The target is small ribosomal subunit protein bS6 from a Eubacteriaceae bacterium.

Target sequence: MKAYETIFVLTPTSEEARIKEYIERISEIITSGGGSITEVNEWGKKRLAYEIAKKYKEGYFVLITFTADAKVLQELTRVYGITEDVLRHIIVEKQS

Starting nanobody, numbered sequentially along the chain: QVQLQESGGGLVQAGGSLRLSCAASGRISSDADYAWFRQTPGKEREFVAAIWGGGDMTLYADSVKGRLTISRGNAKNTVSLQMNVLKPDDTAVYYCAAIEQIRGVLYTYWGQGTQVTVSS

The two are predicted to dock like this:
Amino acid sequence: MKAYETIFVLTPTSEEARIKEYIERISEIITSGGGSITEVNEWGKKRLAYEIAKKYKEGYFVLITFTADAKVLQELTRVYGITEDVLRHIIVEKQS
Amino acid sequence: QVQLQESGGGLVQAGGSLRLSCAASGRISSDADYAWFRQTPGKEREFVAAIWGGGDMTLYADSVKGRLTISRGNAKNTVSLQMNVLKPDDTAVYYCAAIEQIRGVLYTYWGQGTQVTVSS
Repeated sequence: MKAYETIFVLTPTSEEARIKEYIERISEIITSGGGSITEVNEWGKKRLAYEIAKKYKEGYFVLITFTADAKVLQELTRVYGITEDVLRHIIVEKQS
Repeated sequence: QVQLQESGGGLVQAGGSLRLSCAASGRISSDADYAWFRQTPGKEREFVAAIWGGGDMTLYADSVKGRLTISRGNAKNTVSLQMNVLKPDDTAVYYCAAIEQIRGVLYTYWGQGTQVTVSS
């Protein structure tokens, strides 16, 4: 198990219930894979430096700090990649 | 093996500017994402800015919005952090991270850090 931080950006048109549902889905992938959530920070809507796909000037930002193994990271990357509402993501292994 | 080296830190008066640079040596994807983090004594390392390998998106922490600019550097596999209107609260060690995913495996590379000290 290693420590990670992920930031993902959802479409600004996502309703609050949908945002919560997605955060729960990501958290469940982590915990069901034997990882743990350290912190969830909803940074909320923020203006983007430029439009993504010429459609969005804002995004909804979520930061999650967690522990996981390589299989969890592969599944997170896969889910991020197939989820239409996820505009961008980053996963960083924390060095502590 | 990939290694990162930060440079450009130092002592600056409040309101001043610094330009940090991060260079990746070794074999790294041109599509790698880069991020800057900073750490003050007694606190966890905090996110500062990121730039995605696709080249069309950046992200900034609220504490630095409008004052810091992350960009691709002139040299291959480099990123820069232009820091303007610096405040004493910006005093920290600044770390560069490079992130790539190769065949489903995540790799994160960290630099050693560069000290930024902002005096009043």

Every structure and binding outcome here is a computed prediction, and nothing has been measured.

## Variant 1

Problem: In the binder's CDR2, W52 rests against target R88, H89 and I90, M57 meets target V9, L48, I52 and R88, and T58 grazes target A49. Classify predicted binding after W52L+M57F+T58L as increased, decreased or unchanged.

Solution: Increased, so this variant becomes the template, the design that further mutations build on. L52 keeps R88 and I90 but loses H89, including a backbone hydrogen bond. F57 trades V9 for Y50, hydrogen-bonding to it through the backbone, and L58 settles against A49. Better hydrophobic packing may explain the gain, but no single mutation can take the credit.

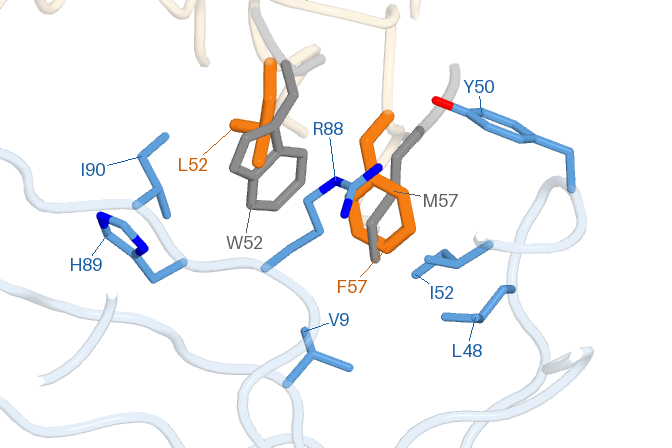
M57F and W52L near target L48, Y50, R88 and I90, with old side chains gray, new ones orange and target residues blue. Here and below, any dashes link polar atoms that lie close in one sampled model; the discussion ignores those that don't recur across predictions.

## Variant 2

Problem: L106, in the binder's CDR3, sits against target Y4, L73 and I91. Indicate whether L106I raises, lowers or preserves predicted binding.

Solution: It lowers it. I106 retains L73 and I91 but loses Y4. Isoleucine branches closer to the backbone than leucine does, which probably suits this hydrophobic patch less well.

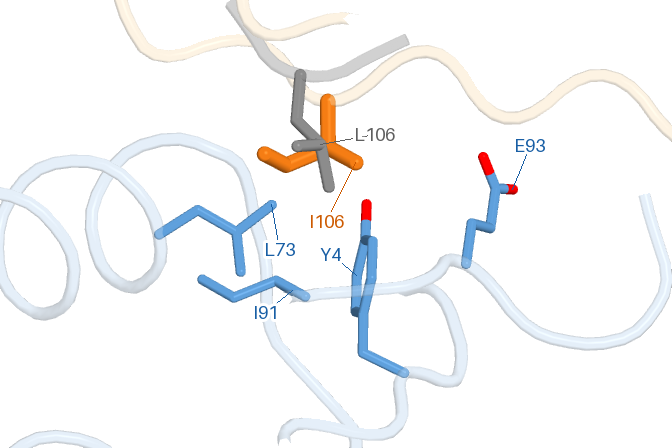
L106I beside target Y4, L73 and I91.

## Variant 3

Problem: D33, in the binder's CDR1, touches target I90. Is it correct to say that D33V outperforms the template in predicted binding?

Solution: Incorrect; it underperforms. V33 still touches I90, and binder E44 gains a salt bridge to target K94. These contacts do not explain the decline.

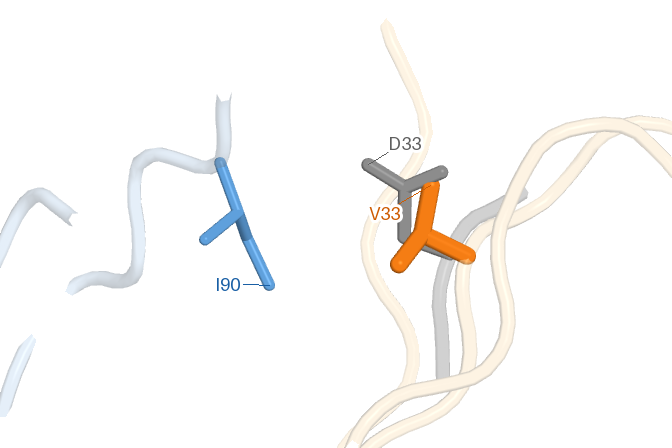
D33V next to target I90.

## Variant 4

Problem: Binder D33 contacts target I90, and L106 contacts target Y4, L73 and I91. T108, in CDR3, lies against target E93 and hydrogen-bonds to its backbone. Would you keep D33T+L106I+T108I or drop it?

Solution: Drop it; predicted binding suffers badly, and no reliable complex emerges. L106I is already unfavorable alone, but the share of each mutation in this larger loss is unknown.

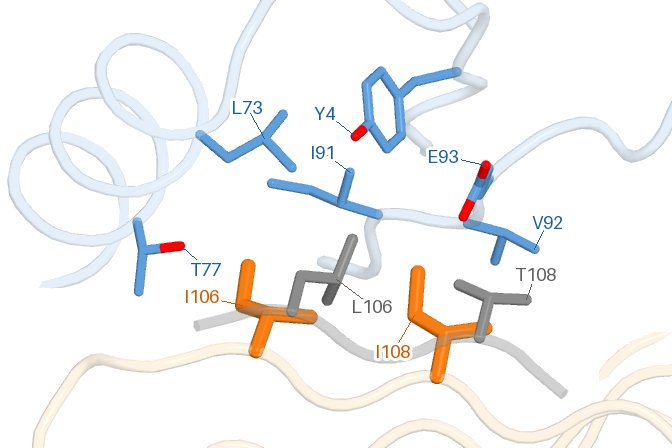
L106I and T108I with target Y4, L73, I91 and E93.

## Variant 5

Problem: In the binder's CDR2, G55 brushes target Y50 and D56 makes a backbone hydrogen bond to it, while L106 occupies the target's Y4, L73 and I91 patch. Does G55S+D56F+L106T strengthen the binder's predicted hold?

Solution: No, it gets much weaker, and the binder cannot be placed with confidence. Losing glycine's flexibility, aspartate's charge or leucine's hydrophobic reach could each contribute.

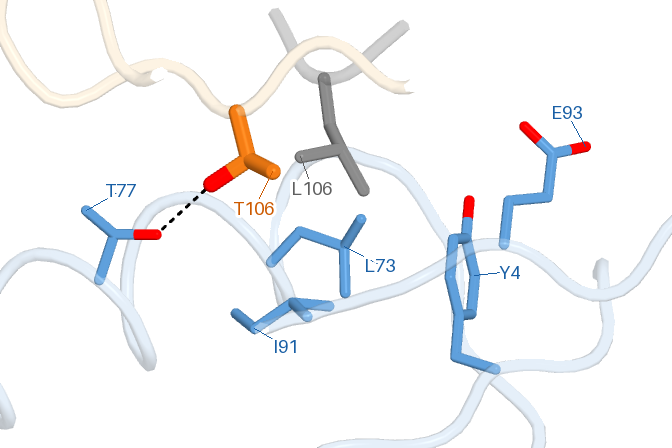
L106T near target Y4, L73 and I91.

## Variant 6

Problem: Binder D33 lies beside target I90. Is the predicted binding of D33I increased, decreased or unchanged?

Solution: Decreased. As with valine, the I90 contact survives and binder E44 pairs with target K94. Aspartate may help shape the binder's own loops, though the contacts cannot show this.

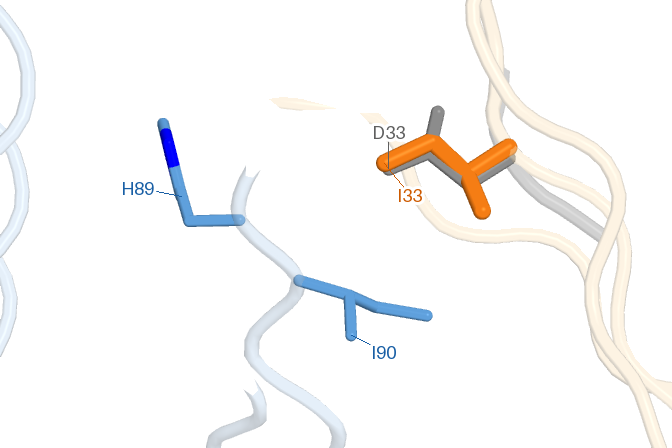
D33I alongside target H89 and I90.

## Variant 7

Problem: Binder F57 nestles among target L48, Y50, I52 and R88, with a backbone hydrogen bond to Y50. Does F57Y raise, lower or preserve predicted binding?

Solution: It lowers it. Y57 keeps only I52 and R88, although the salt bridge from binder E44 to target K94 appears. The added hydroxyl probably keeps the ring from seating in this largely nonpolar pocket.

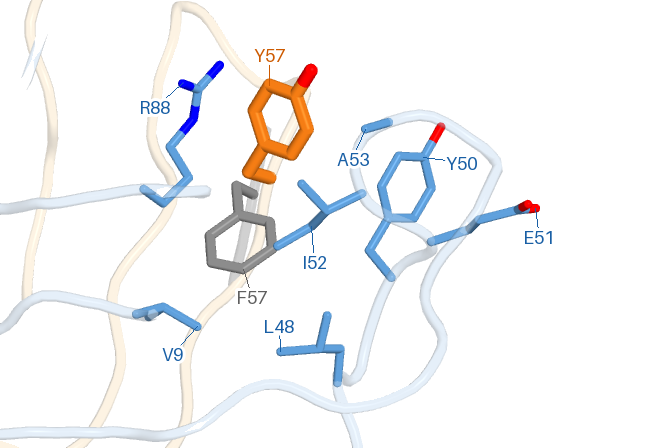
F57Y among target L48, Y50, I52 and R88.

## Variant 8

Problem: Binder L52 touches target R88 and I90, F57 fills the pocket by target L48, Y50, I52 and R88, and G104 in CDR3 skims target Q74. Is L52M+F57L+G104V predicted to outperform the template?

Solution: No, it falls far short, with no dependable binding position. Removing the ring at 57 is a plausible cause, but the other mutations may matter too.

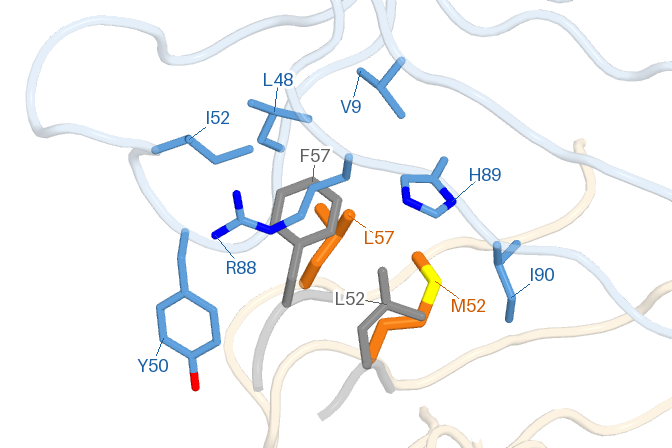
F57L and L52M with target L48, I52, R88 and I90.

## Variant 9

Problem: Binder T108 leans on target E93 and hydrogen-bonds to its backbone. Would you keep or drop T108S?

Solution: Drop it; predicted binding suffers. S108 hardly reaches E93, and the hydrogen bond is gone. Serine retains the hydroxyl, so threonine's methyl group probably helps hold this residue against the target strand.

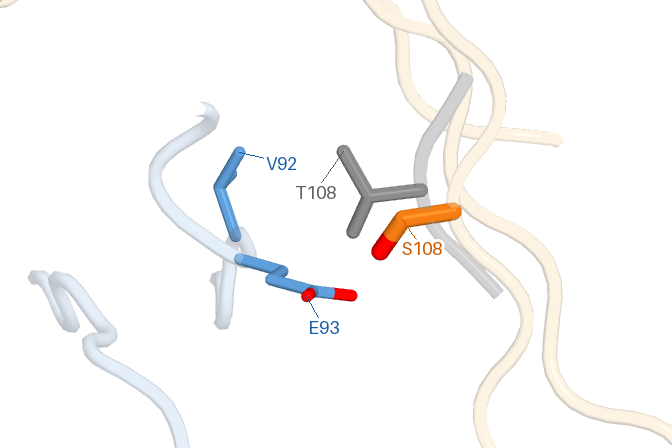
T108S beside target V92 and E93.

## Variant 10

Problem: The ring of binder F57 contacts target L48, Y50, I52 and R88. Does F57V strengthen predicted binding?

Solution: No, it weakens it. V57 loses L48 and Y50, and is probably too short to span the pocket. Binder D56 gains a salt bridge to target R88 and L59 gains target I7, evidently without making up the difference.

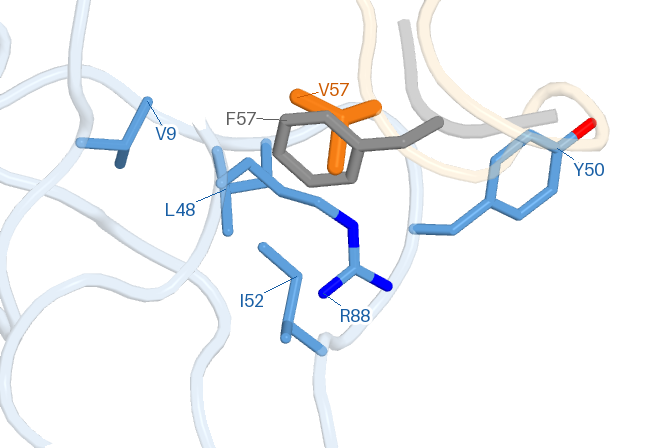
F57V amid target L48, Y50, I52 and R88.

## Variant 11

Problem: G54, in the binder's CDR2, has no consistent contact with the target. Classify the predicted effect of G54E on binding as increased, decreased or unchanged.

Solution: Increased, and G54E joins the template. E54 lies along target R88 and forms a salt bridge with it, while binder L59 picks up target I90. The gain likely comes from placing a negative charge within reach of an arginine that the binder's hydrophobic residues already flank.

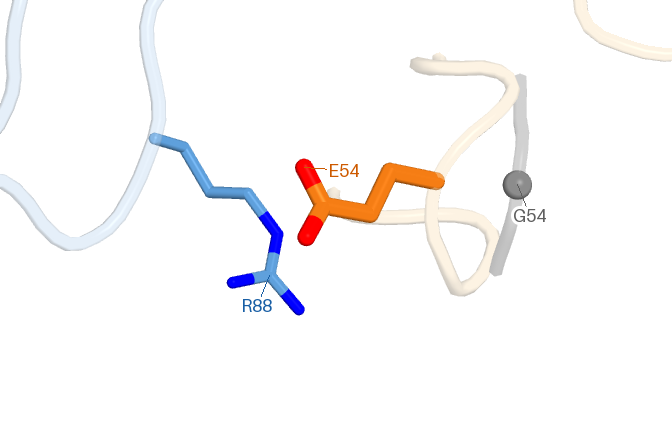
G54E with target R88.

## Variant 12

Problem: Binder D33 still contacts target I90 in the new template. Indicate whether D33F raises, lowers or preserves predicted binding.

Solution: It lowers it sharply, leaving no trustworthy model of the complex. All three hydrophobic residues tried here fall behind aspartate, and the ring may add crowding.

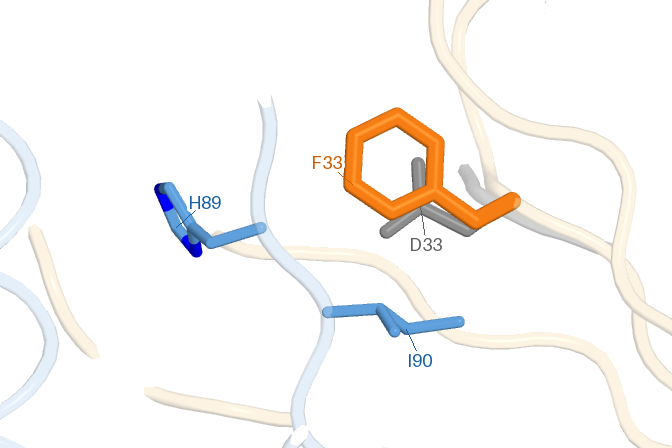
D33F by target H89 and I90.

## Variant 13

Problem: Binder L52 rests on target R88 and I90. Is it correct that L52F outperforms the template in predicted binding?

Solution: Incorrect; it underperforms by a wide margin. F52 adds target H89, and binder D56 pairs with R88. However, binder E54 loses R88 and its salt bridge, and D33 loses I90. In this template the ring seems to displace useful neighbors.

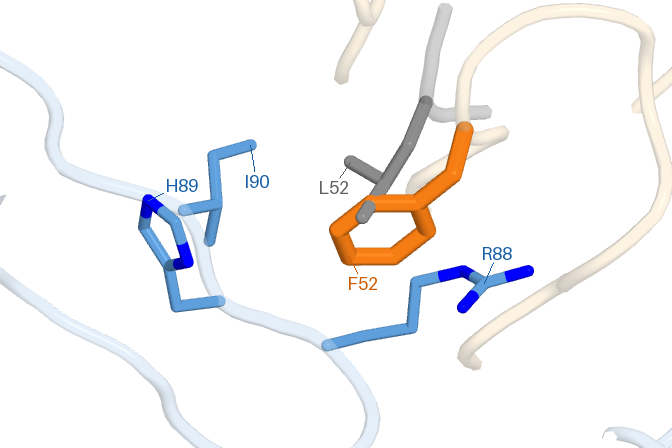
L52F against target R88, H89 and I90.

## Variant 14

Problem: In the current template, binder F57 touches target L48 and R88. Would you keep F57M, a return to the starting residue, or drop it?

Solution: Drop it; predicted binding suffers greatly. M57 keeps R88 and swaps L48 for target I52. Binder E54 loses its salt bridge, and both D33 and L59 lose target I90. The rigid ring may therefore position the surrounding loop.

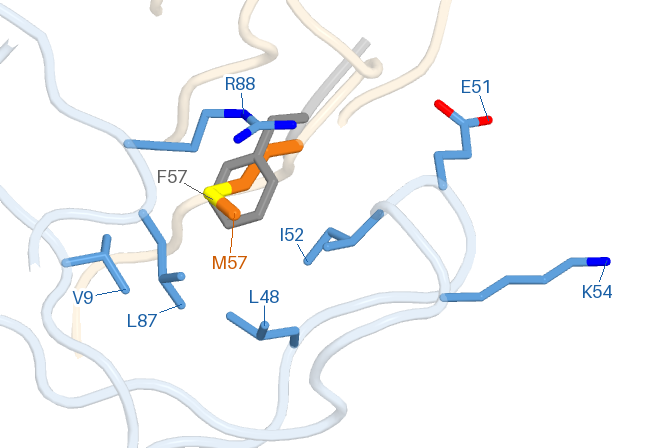
F57M near target L48, I52 and R88.

## Variant 15

Problem: L59, in the binder's CDR2, contacts target F61 and I90. Does L59M strengthen the modelled hold on the target?

Solution: Yes, and L59M enters the template. M59 keeps both partners and adds target I7, while binder F57 gains target F61. Methionine's longer, unbranched chain probably fits across this hydrophobic sheet surface more easily.

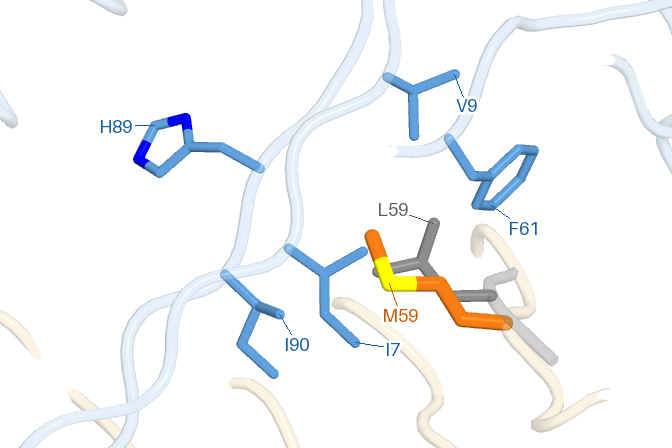
L59M among target I7, F61 and I90.

## Variant 16

Problem: Binder E54 forms a salt bridge with target R88, D56 grazes target Y50, and F57 now meets target V9, L48, I52, F61 and R88. Does E54W+D56V+F57Y leave predicted binding increased, decreased or unchanged?

Solution: Greatly decreased, with no credible docking of the binder. The variant removes two negative charges near R88 and repeats the unfavorable F57Y, but these effects cannot be separated.

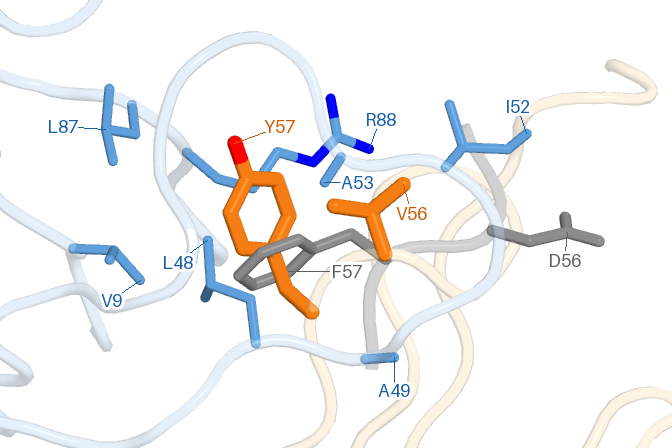
F57Y and D56V with target L48, A49, I52 and R88.

## Variant 17

Problem: Binder F57 is surrounded by target V9, L48, I52, F61 and R88. Does F57L raise, lower or preserve predicted binding?

Solution: It lowers it steeply. L57 reaches only I52 and R88. Binder E54 loses R88, salt bridge included, and framework F37 loses target E5. Hydrophobicity alone seems insufficient without the ring's broad, flat shape.

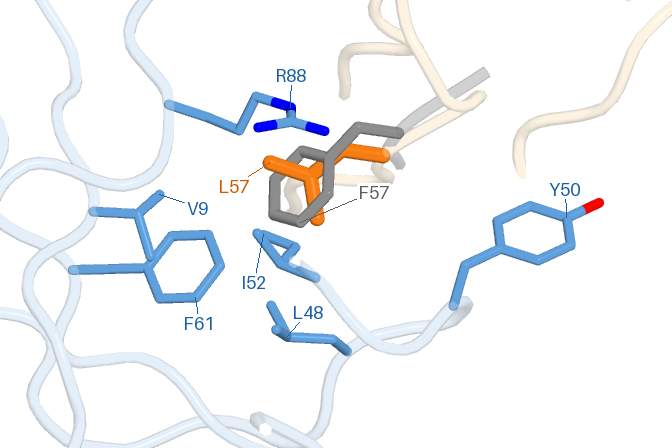
F57L with target V9, L48, I52, F61 and R88.

## Variant 18

Problem: Binder L58 lightly touches target A49, Q101 in CDR3 contacts and hydrogen-bonds to target T77, and T108 bonds to the backbone of target E93. Is L58S+Q101R+T108K predicted to outperform the template?

Solution: No, it does far worse, and the binder's placement becomes uncertain. Two long, positive side chains replace neutral hydrogen-bonding residues, which may disrupt CDR3, though L58S could also contribute.

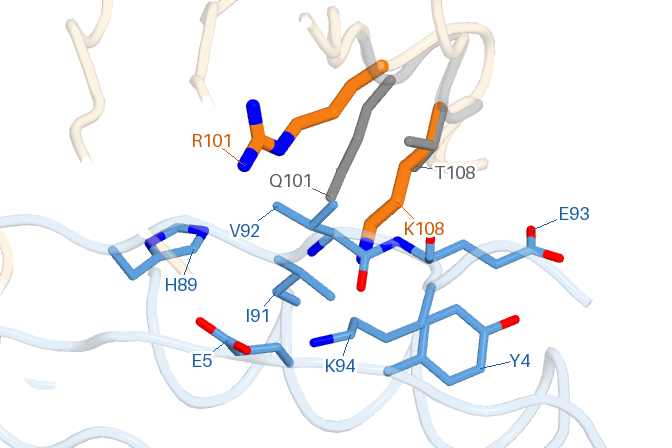
Q101R and T108K, overlaid on the template's pose, near target Y4, I91 and E93.

## Variant 19

Problem: Binder T108 sits against target E93 and hydrogen-bonds to its backbone. Would you keep T108R or drop it?

Solution: Drop it; predicted binding collapses, and no convincing complex forms. A nearby glutamate does not guarantee a useful salt bridge. Together with the serine result, this suggests a close fit that needs threonine's size and shape.

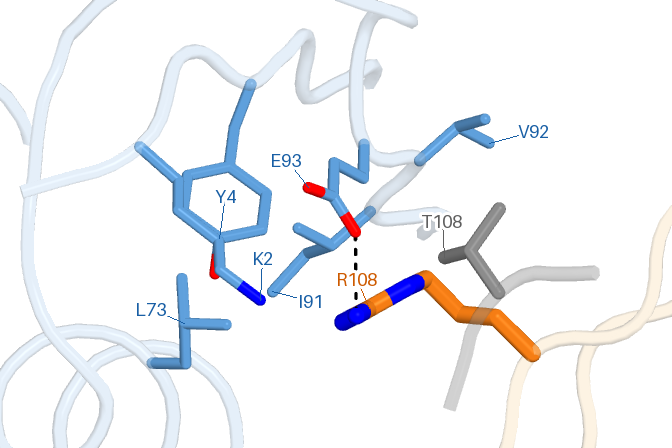
T108R near target K2, Y4 and E93.

## What the predictions favor

The best design is variant 15, which carries W52L+G54E+M57F+T58L+L59M and is predicted to bind far better than the start, with a confidently modelled interface.

Final sequence: QVQLQESGGGLVQAGGSLRLSCAASGRISSDADYAWFRQTPGKEREFVAAILGEGDFLMYADSVKGRLTISRGNAKNTVSLQMNVLKPDDTAVYYCAAIEQIRGVLYTYWGQGTQVTVSS

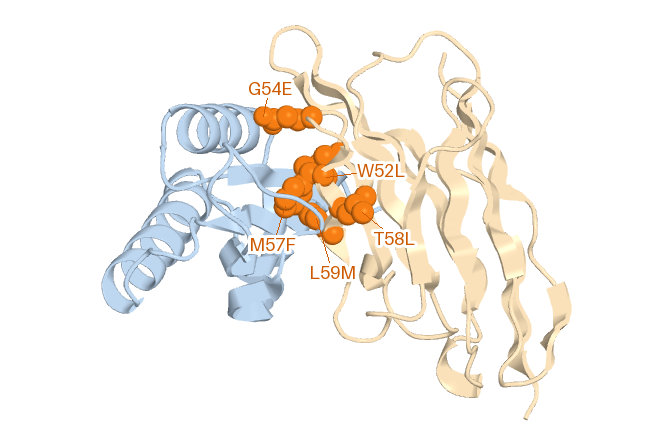
The whole final complex, with the target pale blue, the binder pale orange and side chains that differ from the start as orange spheres.

The predictions favor a closely fitted hydrophobic CDR2 with a well-placed negative charge. Binder position 57 prefers phenylalanine, among target V9, L48, I52, F61 and R88. Methionine at 59 spans target I7, F61 and I90, leucine at 52 covers R88 and I90, and glutamate at 54 pairs with R88.

In CDR3, they favor leucine at 106 against target Y4, L73 and I91, and threonine at 108 against target E93. Binder Q101 hydrogen-bonds to target T77 and I99 contacts target I90 and V92, though neither is varied alone. The framework, never mutated, also contributes: F47 meets target I7 and W43, D62 pairs with target K46, and F37, R45 and W110 hold the target's V92 to Q95 stretch.

The predictions argue against hydrophobic replacements for binder D33, phenylalanine at 52, tyrosine or nonaromatic residues at 57, isoleucine at 106, and serine or arginine at 108. An added contact is not enough on its own, especially when the salt bridge from binder E54 to target R88 is lost in exchange.